Fitting a nanobody to a MurR/RpiR family regulator

How can a binder cover oily side chains while also accommodating the charged groups and backbone atoms around them? That is the problem posed by this largely helical site on a MurR/RpiR family transcriptional regulator from Rhizobium. All structures and binding effects here are computed, so however reasonable they look, they remain unmeasured predictions.

Target: MTEAHAELTGRMLDADFWMRVRCRHDGCFAPLAKLAAEHPDVFAFESGLQIAKRCQTSQTTVVRFAHHLGFEGFSQMKRAFRLALRSRIRAIN

Starting nanobody: QVKLEESGGGSVQAGGSLRLSCAASGHILVLAVMGWFRQVPGKEREGVARIDLLYDSTWYADSVRDRFTISQDNAKNTVYLQMNSLKLEDTAIYYCTLIQFYLGLPGSVREVWGQGTQVTVSS

Residues are numbered sequentially along each chain, without an antibody numbering scheme. Each candidate makes one substitution in the reference, the best design so far, and is compared with it.

Q: The binder's L31, in CDR1, rests against the target's R11 and F17. What does L31->F do?

A: It is predicted to bind far worse. No reliable binding pose emerges, perhaps because the ring needs more room than leucine.

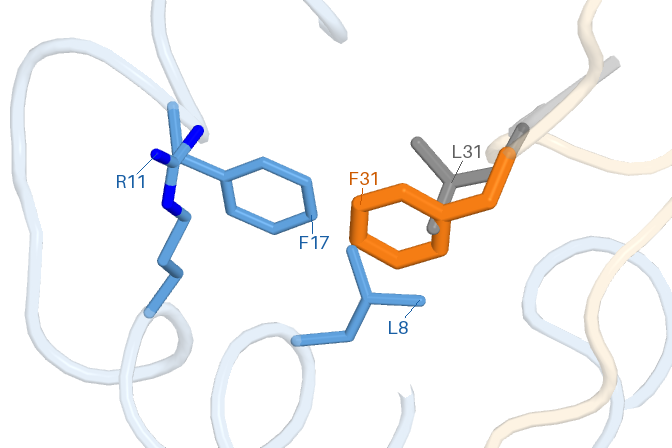
L31->F near target L8, R11 and F17, with the old side chain gray, the new one orange and target residues blue. The close-ups each come from a single predicted structure, whose polar contacts are dashed; the discussion ignores those that don't recur across predictions.

Q: G107 in CDR3 only grazes the target's A4. How does G107->S fare?

A: This is a much poorer predicted binder, with no dependable pose. The loop may need glycine's flexibility or small size.

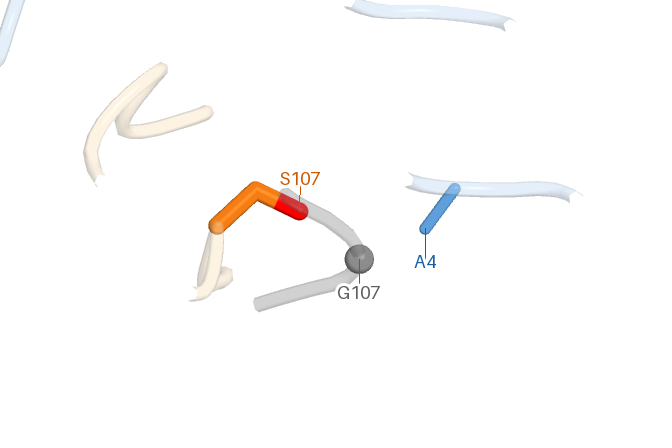
G107->S near target A4, with the variant laid onto the earlier design's pose.

Q: The backbone of L53, in CDR2, hydrogen-bonds to the target's R24. What follows from L53->E?

A: The substitution is predicted to diminish binding. Glutamate forms a salt bridge with R24, and the binder's L54 gains contacts with R20 and R24, but the backbone bond at 53 is gone. The ion pair may not repay the cost of shedding water.

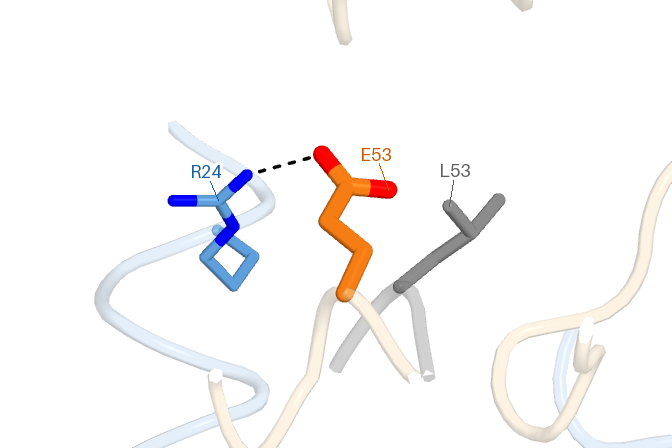
L53->E beside target R24.

Q: L103 in CDR3 sits among the target's L8, F17, L69 and F71, bonding backbone to backbone with L69. What about L103->F?

A: The candidate is predicted to bind much more weakly. Its placement is uncertain, and a rigid ring probably fits this hydrophobic pocket badly.

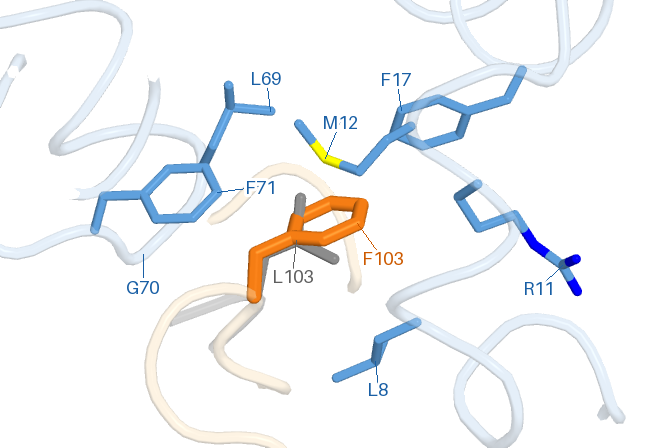
L103->F among target L8, F17, L69 and F71.

Q: With leucine in that same pocket, what does L103->M do?

A: It is predicted to boost binding and becomes the reference. Methionine keeps leucine's contacts and also reaches the target's R11, although the binder's Y55 loses its hydrogen bond to that arginine. A flexible, unbranched chain seems to follow the pocket's shape better.

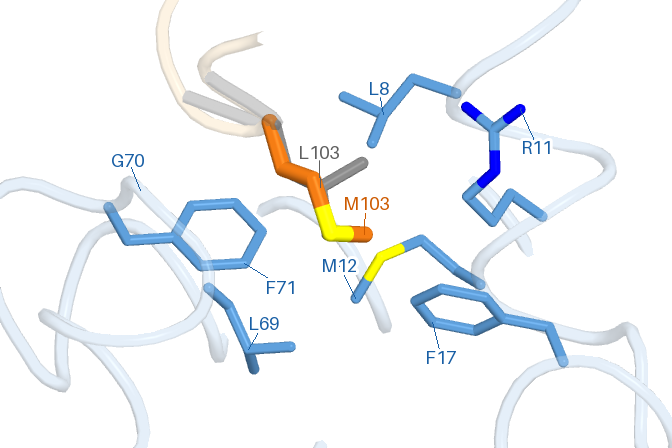
L103->M among target L8, R11, F17, L69 and F71.

Q: M103 now touches the target's L8, R11, F17, L69 and F71. How does M103->I compare?

A: It is a far poorer predicted binder, lacking a trustworthy pose. Since leucine and methionine both fit, branching next to the backbone is the likely trouble.

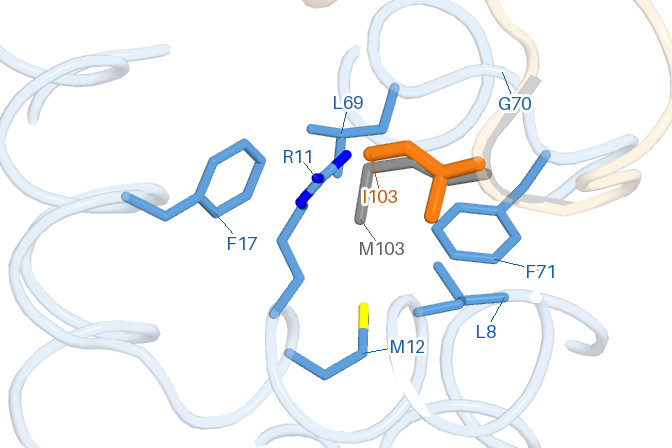
M103->I among target L8, R11, F17, L69 and F71.

Q: In this reference, the binder's L53 only brushes the target's R24. What happens with L53->I?

A: Predicted binding is about the same, so leucine stays. Isoleucine's backbone hydrogen-bonds to R24, an interaction that either residue can offer.

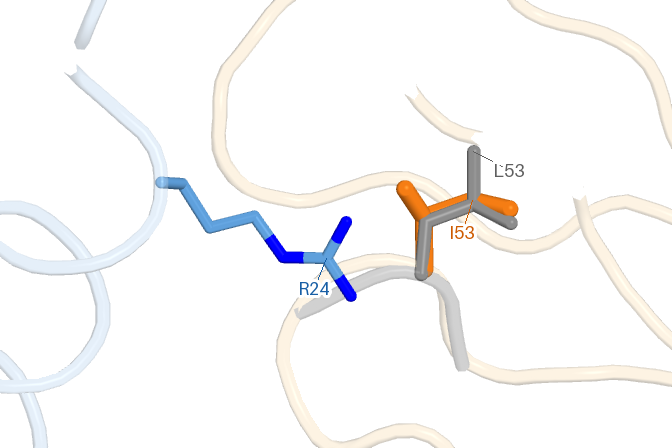
L53->I beside target R24.

Q: Y102 in CDR3 lies against the target's G70. What is the effect of Y102->P?

A: The candidate is predicted to bind more tightly and takes over as the reference. Proline also touches G70, so the contacts do not explain the gain. It may hold the loop in a shape that presents M103 well.

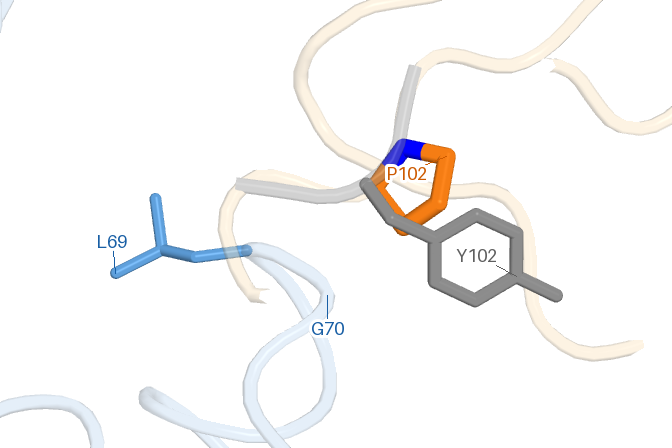
Y102->P near target L69 and G70.

Q: L54 in CDR2 nestles against the target's F17, R20, V21 and R24. What does L54->Y bring?

A: It is predicted to diminish binding sharply. Tyrosine hydrogen-bonds to the backbone of F17, but both it and the binder's V30 lose touch with V21. The larger ring probably disturbs the surrounding fit.

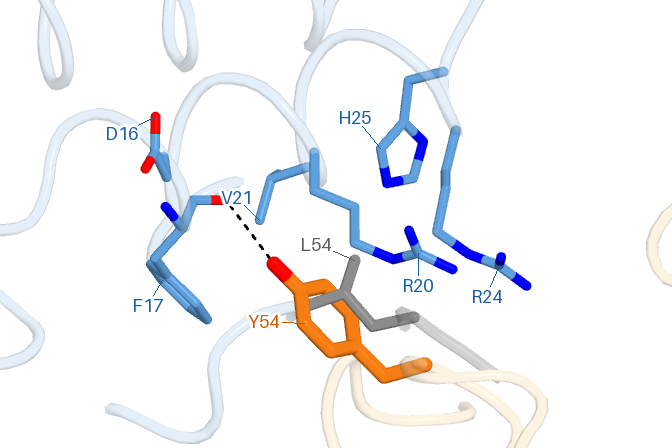
L54->Y near target F17, R20, V21 and R24.

Q: P106 in CDR3 covers the target's A4, H5 and L8. How does P106->V do?

A: It is predicted to bind worse. Valine touches the same residues, so the loss may reflect proline's hold on the backbone.

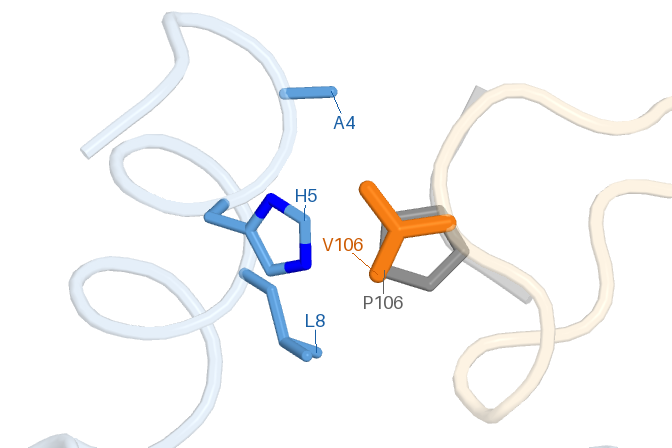
P106->V against target A4, H5 and L8.

Q: I99 in CDR3 has no lasting contact with the target. What comes of I99->K?

A: This is a better predicted binder, and it becomes the reference. Lysine makes no lasting contact either, leaving the gain unexplained, though an effect on the loop's shape is possible.

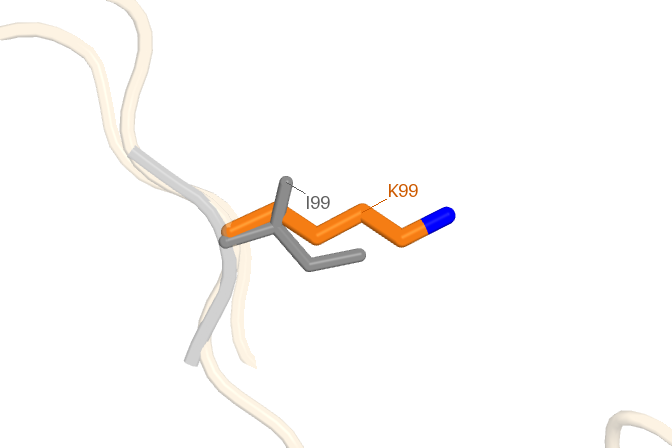
I99->K, with no target residue close enough to draw.

Q: S57 in CDR2 also lacks steady contact with the target. What about S57->K?

A: Predicted binding is essentially unchanged, and serine stays. This lysine finds no steady partner, and extra positive charge alone does not appear to help.

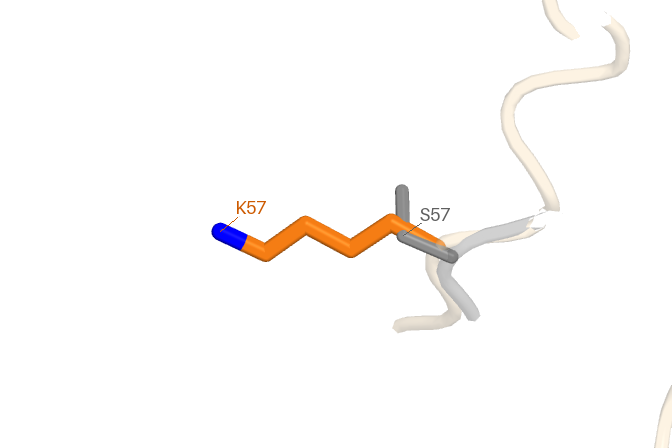
S57->K, with no target residue close enough to draw.

Q: The backbone of G104, in CDR3, hydrogen-bonds to the target's Q76 and to the backbone of G70. What does G104->V do?

A: It is predicted to bind far more weakly. Valine leans on F71 and Q76, and both hydrogen bonds disappear. The binder's L105 replaces P106 against the target's H5 and L8, suggesting that the added side chain pushes the loop out of position.

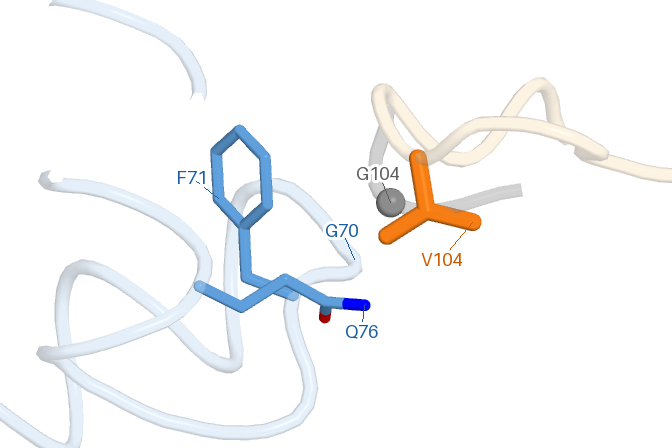
G104->V near target G70, F71 and Q76.

Q: L29 in CDR1 touches the target's G70. How does L29->V compare?

A: It is predicted to bind about equally well, so leucine remains. Valine keeps the G70 contact, and a smaller nonpolar group appears sufficient.

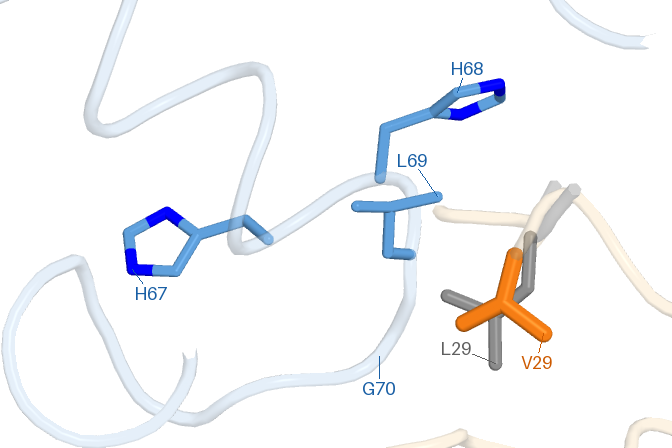
L29->V near target H68 and G70.

Q: L54 still meets the target's F17, R20, V21 and R24. What does L54->Y do now that the reference carries K99?

A: Again it is a much poorer predicted binder. Tyrosine bonds to the F17 backbone and keeps V21 this time, but loses R24. Elsewhere the binder's L31 leaves F17, Y55 leaves R20, and Q72 loses its hydrogen bond to R24. The details differ, but both attempts suggest a ring that unsettles its neighbours.

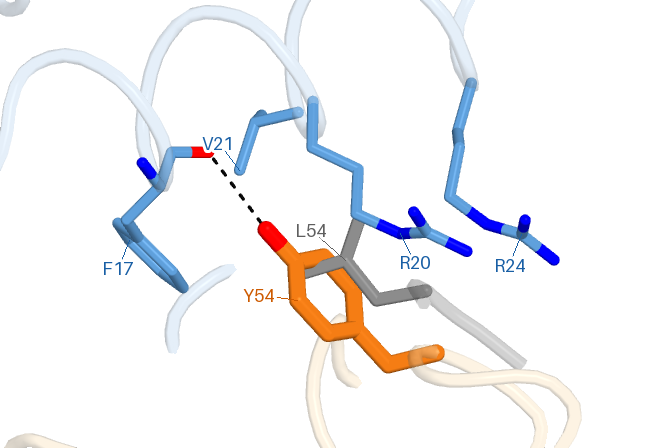
L54->Y beside target F17, R20, V21 and R24.

Q: The binder's P102 rests on the target's G70. What happens when P102->Y restores the starting residue?

A: The reversal is predicted to bind far worse. Tyrosine still touches G70, which again points to loop shape as proline's likely contribution.

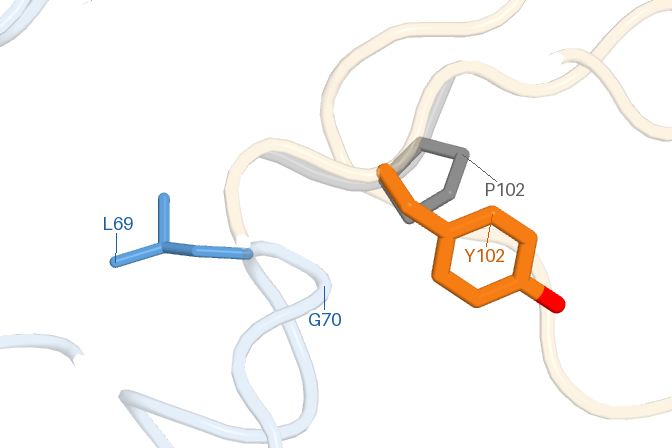
P102->Y near target L69 and G70.

Q: The binder's L29 lies against the target's G70. What is the result of L29->T?

A: It is predicted to diminish binding greatly. Threonine touches H68 as well as G70, and the binder's H27 also reaches H68. However, Q72 loses its bond to the target's R24, P106 leaves A4, and the bond to Q76 passes from G104 to L105. Similarly shaped valine is tolerated, so the polar hydroxyl is the likely cause.

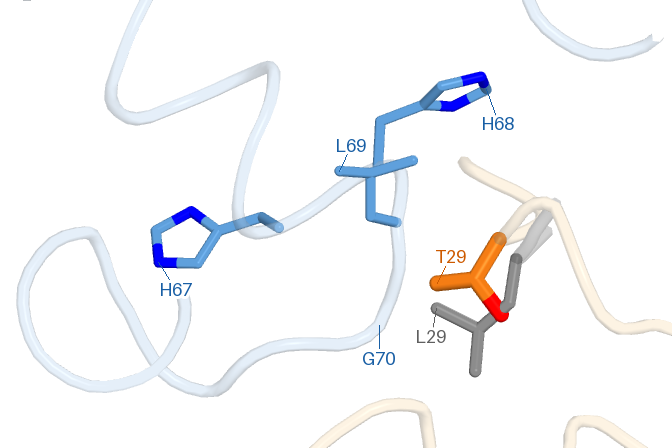
L29->T near target H68 and G70.

The best design overall carries L103->M, Y102->P and I99->K. It is a far better predicted binder than the start, and its interface is modelled with confidence.

Final nanobody: QVKLEESGGGSVQAGGSLRLSCAASGHILVLAVMGWFRQVPGKEREGVARIDLLYDSTWYADSVRDRFTISQDNAKNTVYLQMNSLKLEDTAIYYCTLKQFPMGLPGSVREVWGQGTQVTVSS

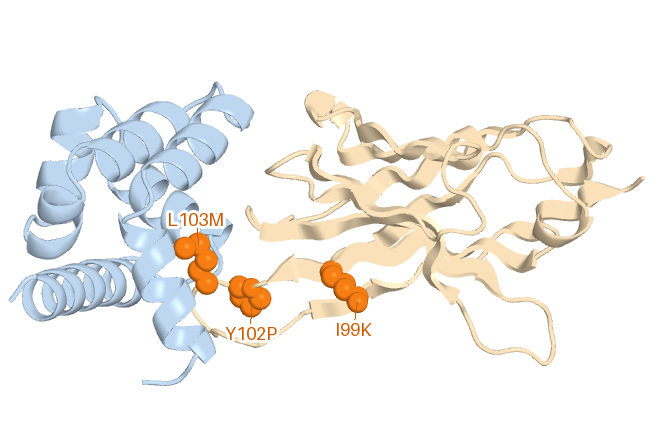
The final complex, with the target pale blue, the binder pale orange and the side chains that differ from the start as orange spheres.

For this target, the predictions favor well-fitted nonpolar side chains supported by backbone hydrogen bonds. Binder position 103 does best with flexible methionine in the pocket formed by the target's L8, R11, F17, L69 and F71. Around it, they favor proline at 102 and 106, glycine at 104 to keep the bonds to G70 and Q76, and glycine at 107. Lysine is preferred at 99, for reasons the contacts do not reveal.

Leucine suits binder positions 31 and 54, on the face around the target's F17, while 29 accepts leucine or valine and 53 accepts leucine or isoleucine. The binder's V30 packs against F17, V21, H68 and L69, the backbones of I28 and V30 bond to H68, and framework residues Q72 and N74 bond to R24, though none of these binder residues is varied here.

The predictions argue against aromatic rings at 31, 54, 102 and 103, isoleucine at 103, threonine at 29, glutamate at 53, and replacing the CDR3 glycines. A new salt bridge or hydrogen bond is not enough to favor a design when the existing fit suffers.